# Minibinder replacements against a dienelactone hydrolase domain

The target is a dienelactone hydrolase domain-containing protein from Mesangiospermae.

Target sequence: MSGPQCCSNPPTLNPSSGEGHVEKLGGLDSYVTGSPNSKLAVLLISDIYGYEAPNFRKLADKIAAAGFFVAVPDFVHGDPYDSEDFSRIGIWLNDHGTDNAFEEAKPVIEDLKSQGFSAIGAAGLCWGAKVVTELAKFNNFIQAGALLHPSLVTLDDIKEVKVSIAILGAEFDQASPPELVKQFEKILSAKPEIDSFVKIYPGVEHGWTIRPSDEAARKTAEESHNDLLEFFTKHVK

Starting binder: QSEQMKKLRKLYVKLMSFDEDDEEEFEEMMEEFEEFKEEFEDDDDEEFRKFFEFIEIMLALFKQEMKKKKKKKQ

A model of the two together, with the target as the first chain:
């Protein structure tokens, strides 16, 4: 997550939250939830606030309840963004490059494969959406990717994706405004080898899926969670 | 203000959609941003100022990425 809206309604972090627990996956502390006997896994990649946000773990638990084993690695290494002051985001992004997280996602994915999961999807929020996008440029990491209110994702990135992609965008998003998301949709719809799902949700802003600002936004977040689950049910097999 | 925000958003969308191998286009966007900076230096709108700062950060990140690509080619 980047941009000024990424700092609105910040979470209170709680490392004890969620129905799952923390274990090592591919060398990273990771929140995991769902049955290890599931055949299907989802890699869920956080925004700038990291993997200890309670609403983020609730999303992980919701995906797990739909029949997936869900892994949430600590790609920010215990250094989540912890300020409402947007002016520090440039320093934080320099310390936490999505290129490093992409490299670190590889051994996590290999660990999941070694455990016998037959298909792995990935979903990423804001900052994490860029990591999912980079994984999606290859055929051998994930079967499908979902980008929730993406940040740092360019048109050239989308041109290079090779797997089915969902993009869940906010009407009022400075990091991925609707006109940019519509360009992503145009590129994806022209790719004959993938299936895509692109939706712009009205009345919500960047981060709404886990940081809704009011009851209407919370209902829209629930709608987006259902759309995400439908996408993964269809494409992560 | 509304018109200023629209112009700034258009520049941002251009930054996120240009051919990233096109160094000349990137330099033109940098010049356009500097013209915005000079024209709207005293804007009091907090939302505009924050978005302006965000684009400044994004431009710096793109500049770093383009330098990395040059070093790898050499």
């Amino acid at each position: 997550m980047s941009g000024p809206q990424c700092c609105s309604n910040p979470p209170t972090l709680n490392p004890s939250s969620g129905e799952g627990h923390v274990e090592k996956l591919g060398g990273l502390d990771s929140y995991v939830t769902g049955s290890p006997n599931s055949k299907l896994a989802v890699l869920l990649i956080s925004d700038i606030y990291g993997y200890e946000a309670p609403n983020f773990r609730k999303l992980a638990d919701k995906i797990a309840a739909a029949g997936f084993f869900v892994a949430v690695p600590d790609f920010v290494h215990g250094d989540p963004y912890d300020s409402e002051d947007f002016s520090r985001i440039g320093i934080w992004l320099n310390d936490h490059g999505t290129d490093n997280a992409f490299e670190e996602a590889k051994p996590v994915i290999e660990d999941l494969k070694s455990q016998g999961f037959s298909a792995i999807g990935a979903a990423g929020l804001c900052w994490g959406a860029k990591v999912v996008t980079e994984l999606a440029k290859f055929n051998n990491f994930i079967q499908a990717g979902a980008l929730l209110h993406p940040s740092l994702v360019t048109l050239d990135d989308i041109k290079e994706v090779k797997v089915s992609i969902a993009i869940l965008g906010a009407e009022f998003d400075q990091a991925s405004p609707p006109e940019l998301v519509k360009q992503f949709e145009k590129i994806l719809s022209a790719k004959p080898e993938i299936d895509s799902f692109v939706k712009i949700y009205p009345g919500v802003e960047h981060g709404w899926t886990i940081r809704p600002s009011d009851e209407a936004a919370r209902k829209t977040a629930e709608e987006s969670h259902n759309d995400l689950l439908e996408f993964f049910t269809k494409h992560v097999k | 203000q509304s018109e200023q925000m629209k112009k700034l958003r258009k520049l941002y969308v251009k930054l996120m959609s240009f051919d990233e191998d096109d160094e000349e286009e990137f330099e033109e966007m940098m010049e356009e941003f500097e013209e915005f900076k000079e024209e709207f230096e005293d804007d009091d709108d907090e939302e505009f100022r924050k978005f302006f700062e965000f684009i400044e950060i994004m431009l710096a990140l793109f500049k770093q990425e383009m330098k990395k690509k040059k070093k790898k080619k050499q």

All structures and binding effects here are computed estimates that only experiments could confirm.

## 1. Positions 47, 53, 61 and 64

Q: How does Glu47Gln + Glu53Asp + Leu61Glu + Gln64Asn, in the binder's third helix, compare with the starting design, our first reference?

A: Predicted binding is much weaker. Gln47 hydrogen-bonds to the backbone of target Met1, but the other three positions lose their light contacts. Glu61 puts a charge where leucine grazed the target's nonpolar Leu93 and Leu152, a plausible but unisolated cost.

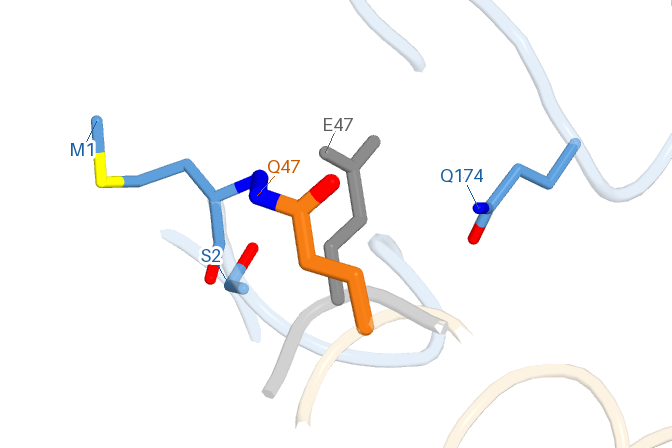
Glu47Gln near target Met1, Ser2 and Gln174, with the old side chain gray, the new one orange and target residues blue. Only one of the repeated predictions is pictured each time, with dashes for its possible hydrogen bonds; the text goes by what most predictions agree on, which may be fewer bonds.

## 2. Positions 17, 51, 53 and 64

Q: What does Ser17Tyr + Phe51Leu + Glu53Lys + Gln64Asn do?

A: The variant is far inferior by the score, and cannot be placed reliably on the target. In the reference, Ser17 in the first helix lies against target Leu155, and Phe51 against target Gln174. Tyrosine may be too bulky at 17, though any of the four could contribute.

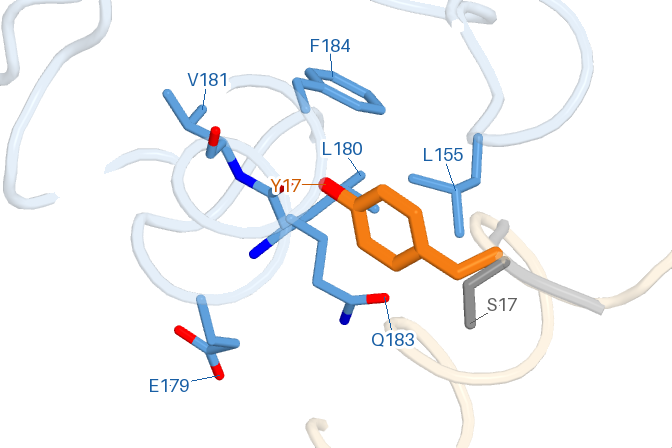
Ser17Tyr laid onto the reference pose, near target Leu155, Leu180 and Gln183.

## 3. Positions 18 and 53

Q: And Phe18His + Glu53Ile?

A: Predicted binding hardly changes. Loop position 18 still only brushes target Asp156. Ile53 offers a nonpolar surface to target Phe86, which glutamate merely grazed, while binder Glu20 loses its hydrogen bond to target Thr154. Gains and losses may cancel.

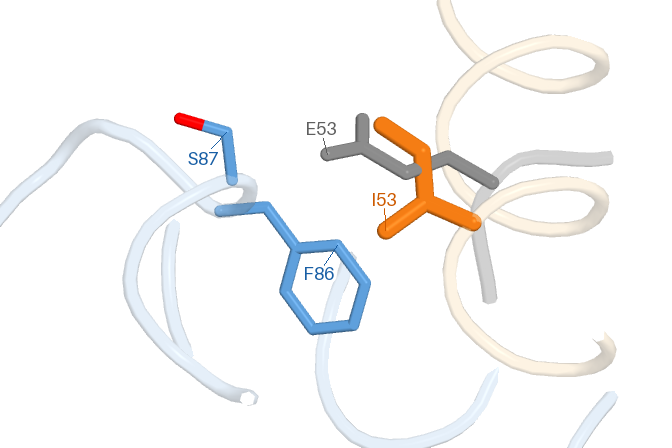
Glu53Ile beside target Phe86 and Ser87.

## 4. Positions 18, 50, 54 and 58

Q: How does Phe18Trp + Lys50Tyr + Phe54Ile + Met58Phe fare?

A: It is much less likely to bind, by the model, and its pose is uncertain. The reference's Phe54 spreads across the target's N-terminal segment, Phe86 and Ala175, while Lys50 meets target Pro4 and Met58 meets target Leu152. Shrinking the ring and stiffening the flexible neighbors may spoil that fit.

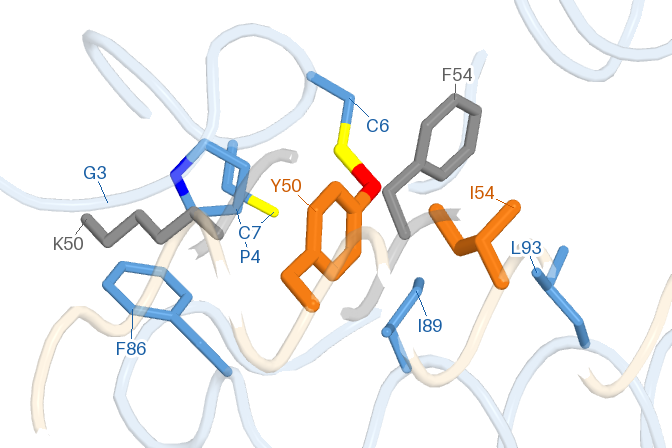
Phe54Ile and Lys50Tyr near target Pro4, Phe86 and Ile89.

## 5. Positions 9, 20, 50 and 53

Q: What follows from Arg9Phe + Glu20Ala + Lys50Tyr + Glu53Phe?

A: The variant underperforms badly in silico, with no trustworthy docking. It removes the side chains behind Arg9's salt bridge to target Glu179 and loop residue Glu20's hydrogen bond to target Thr154. It also shares Tyr50 with variant 4, which raises suspicion without proving blame.

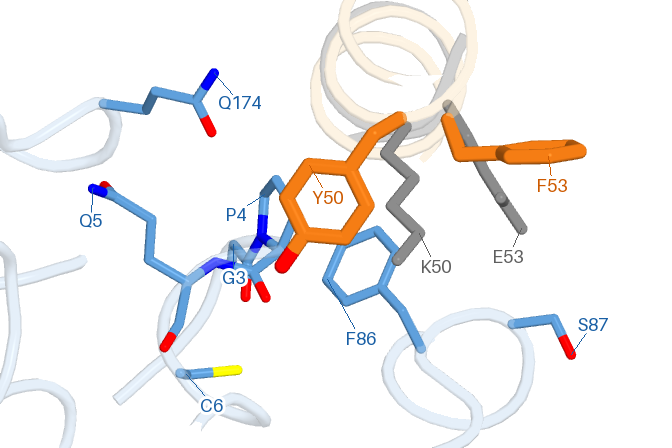
Lys50Tyr and Glu53Phe laid onto the reference pose, near target Pro4, Phe86 and Ser87.

## 6. Positions 20 and 51

Q: What about Glu20Asp + Phe51Met?

A: This pair is predicted to destabilize the complex. Aspartate, one carbon shorter, no longer reaches target Thr154 but keeps a negative charge near target Asp156, which may be a poor trade. Met51 still rests on target Gln174, though without a flat ring.

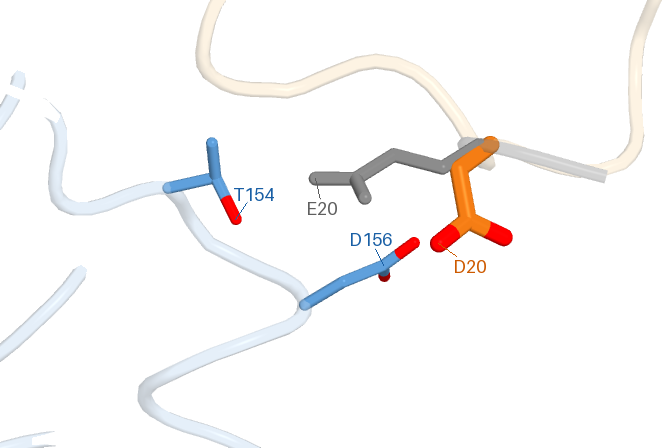
Glu20Asp beside target Thr154 and Asp156.

## 7. Positions 20 and 51 again

Q: Where does Glu20Arg + Phe51Tyr land?

A: It is level with the reference by the score. Arg20 keeps the hydrogen bond to target Thr154, exchanging a like charge near target Asp156 for one near target Lys130. Tyr51 adds a hydrogen bond to the backbone of target Gln174, while binder Phe54 leaves target Ser2 and Gly3.

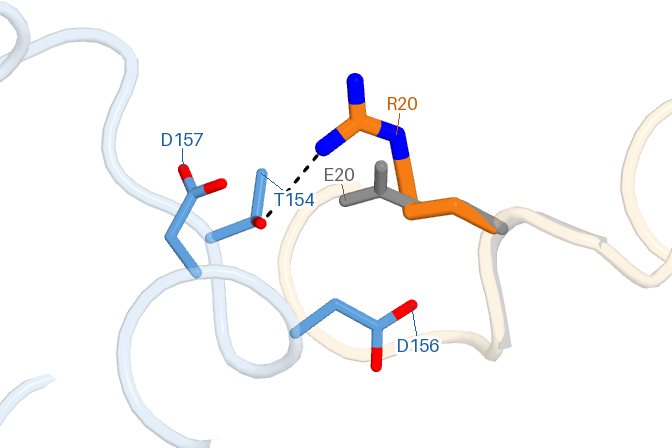
Glu20Arg beside target Thr154, Asp156 and Asp157.

## 8. Positions 47 and 51

Q: What happens with Glu47Gly + Phe51Tyr?

A: Predicted binding is stronger, and this variant becomes the reference. Tyr51 lies on target Gln174 as phenylalanine did, here without variant 7's hydrogen bond. Glycine removes an acid that only skimmed that glutamine, and just brushes target Met1. These contacts do not explain the gain, and neither replacement is tested alone.

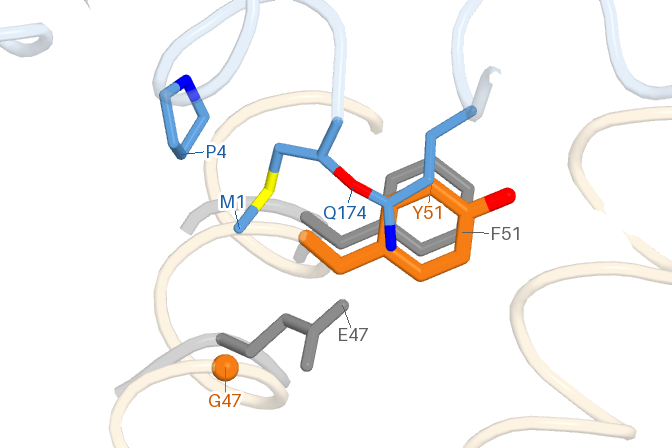
Phe51Tyr and Glu47Gly near target Met1, Pro4 and Gln174.

## 9. Positions 9 and 13

Q: What does Arg9Glu + Val13Ile do in the first helix?

A: The model finds it about as likely to bind as the reference. The salt bridge to target Glu179 disappears, but both new side chains touch target Pro177, and Ile13 keeps valine's contact with Glu179. The bridge seems dispensable, or the added packing compensates.

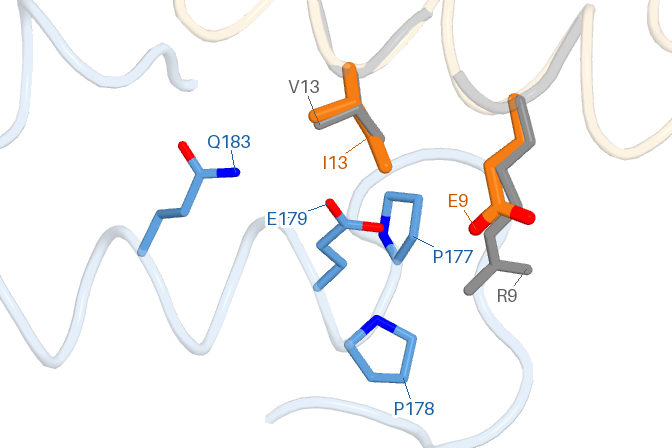
Val13Ile and Arg9Glu near target Pro177 and Glu179.

## 10. Positions 17 and 63

Q: How does Ser17Thr + Lys63Ala compare?

A: It performs much the same in silico. Threonine adds only a methyl group and sits against target Leu155 as serine did. Position 63 has no lasting contact with the target either way.

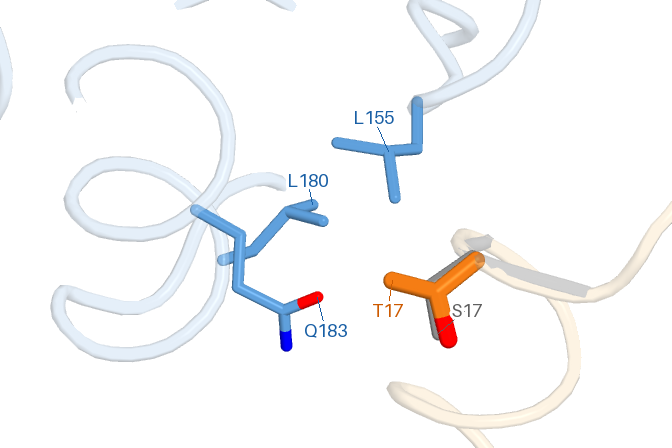
Ser17Thr beside target Leu155, Leu180 and Gln183.

## 11. Positions 20 and 57

Q: What comes of Glu20Tyr + Ile57Trp?

A: Binding is predicted to be far weaker. Tyr20 gives up the hydrogen bonds to target Thr154 and Asp156, and scarcely reaches the latter. Trp57 meets target Gly90 and Leu93, whereas isoleucine met Phe86. The loop may lose its hold, or the large ring may fit poorly.

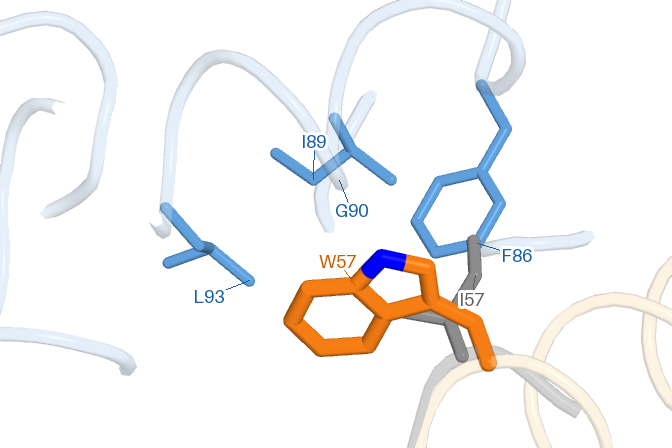
Ile57Trp near target Phe86, Ile89, Gly90 and Leu93.

## 12. Positions 9, 13, 17 and 43

Q: What is the effect of Arg9Glu + Val13Ile + Ser17Thr + Asp43Asn?

A: The variant is superior by the score, and all four replacements enter the reference. Ile13 and Thr17 cover target Glu179 and Leu155 with slightly larger side chains. Glu9 gives up the salt bridge, and neither it nor loop residue Asn43 holds a contact. The first three appeared in neutral variants, so their combination or Asn43 may matter, but the contacts leave this open.

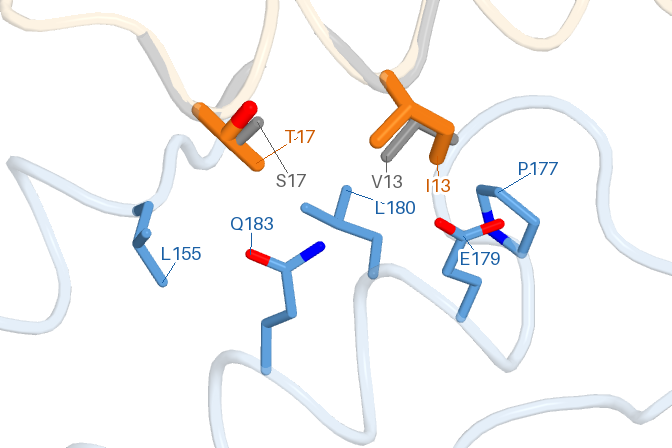
Val13Ile and Ser17Thr near target Leu155, Glu179 and Leu180.

## 13. Positions 19, 50, 54 and 58

Q: How does the model judge Asp19Glu + Lys50Gln + Phe54Leu + Met58Ala?

A: The variant is less likely to bind, by the model. Leu54 keeps target Ala175 and gains Gln174 but loses Pro4 and Phe86. Ala58 falls short of target Leu152, which binder Met16 also releases. This lost nonpolar packing may outweigh Gln50's wider contact with the target's N-terminus and Glu19's easing away from target Asp156.

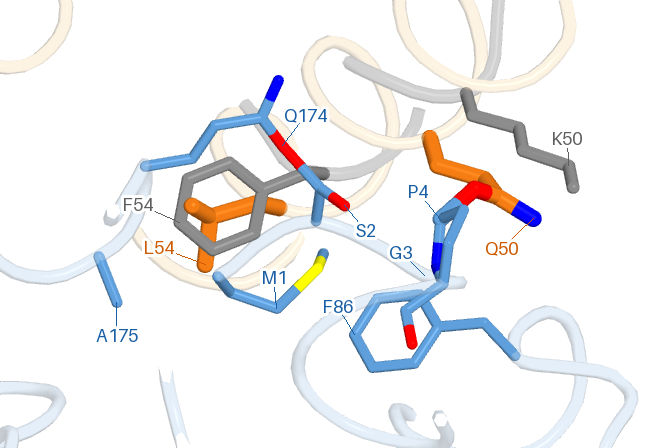
Phe54Leu and Lys50Gln near target Pro4, Phe86, Gln174 and Ala175.

## 14. Positions 18 and 29

Q: What about Phe18Ala + Met29Ile?

A: Predicted binding stays about the same. Position 18 still just grazes target Asp156, and position 29, in the second helix, stays off the target. The binder's first helix gains packing on target Pro177, while its Glu20 lets go of target Thr154.

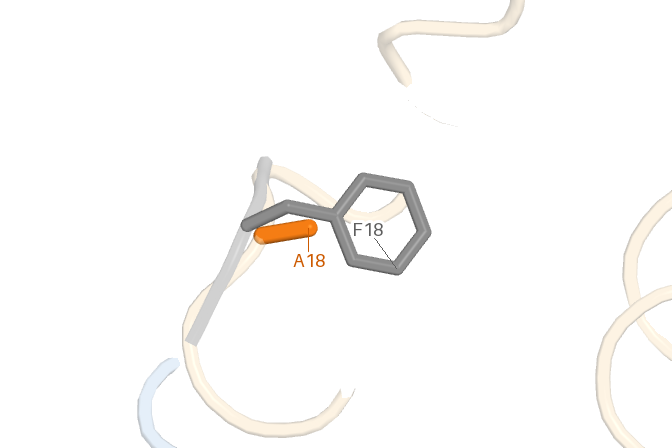
Phe18Ala, with no target residue close enough to draw.

## 15. Positions 18 and 59

Q: And Phe18Ala + Leu59Val?

A: It underperforms the reference in silico. Contacts shift as in variant 14, but binder Ile57 also loses target Ile89. Position 59 has no stable target contact before or after. Since Ala18 was tolerated with another partner, valine, a poorer helix former than leucine, may unsettle the third helix.

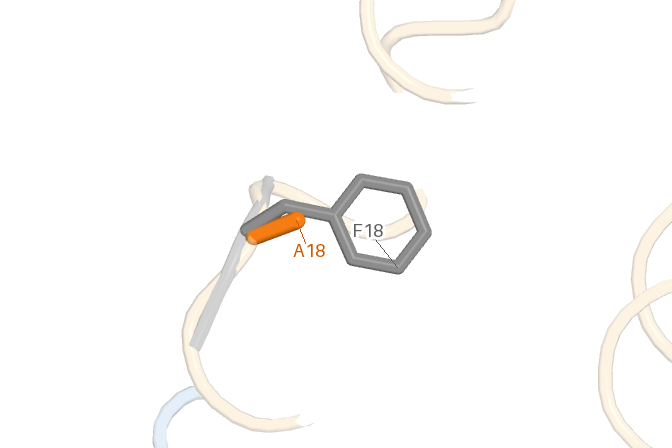
Phe18Ala in this variant, with no target residue near enough to show.

## What this target wants

The best design is variant 12, which carries Arg9Glu + Val13Ile + Ser17Thr + Asp43Asn + Glu47Gly + Phe51Tyr. It is superior to the start by the score, and its interface is predicted with confidence.

Final binder: QSEQMKKLEKLYIKLMTFDEDDEEEFEEMMEEFEEFKEEFEDNDDEGFRKYFEFIEIMLALFKQEMKKKKKKKQ

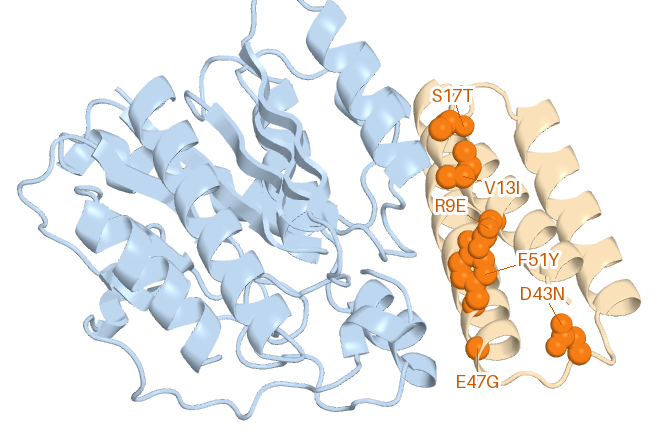
The final complex, with the target pale blue, the binder pale orange and side chains that differ from the start as orange spheres.

In the binder's first helix, the predictions favor modest side chains at 13 and 17, against target Glu179 and Leu155, and do not require arginine at 9. Tyr12 hydrogen-bonds to the backbone of target Ala175, and Met16 contacts target Leu152, Thr154 and Leu180, though neither was varied. Loop position 20 appears to suit a long polar side chain, glutamate or arginine, although its hydrogen bond to target Thr154 can lapse without a net penalty.

In the third helix, the predictions favor an aromatic ring at 51 against target Gln174, and nonpolar packing from Phe54, Ile57, Met58 and Leu61 across target Pro4, Phe86, Ile89, Leu152 and Leu93. Binder Phe62, Gln64 and Lys68 add packing on target Thr154, a hydrogen bond to Asn94 and a salt bridge to Asp99, respectively.

The predictions argue against shrinking binder positions 54 or 58, charging 61, shortening 20, or placing large rings at 17, 20, 50 or 57. Each caution rests on variants with several replacements, so individual effects remain inferred.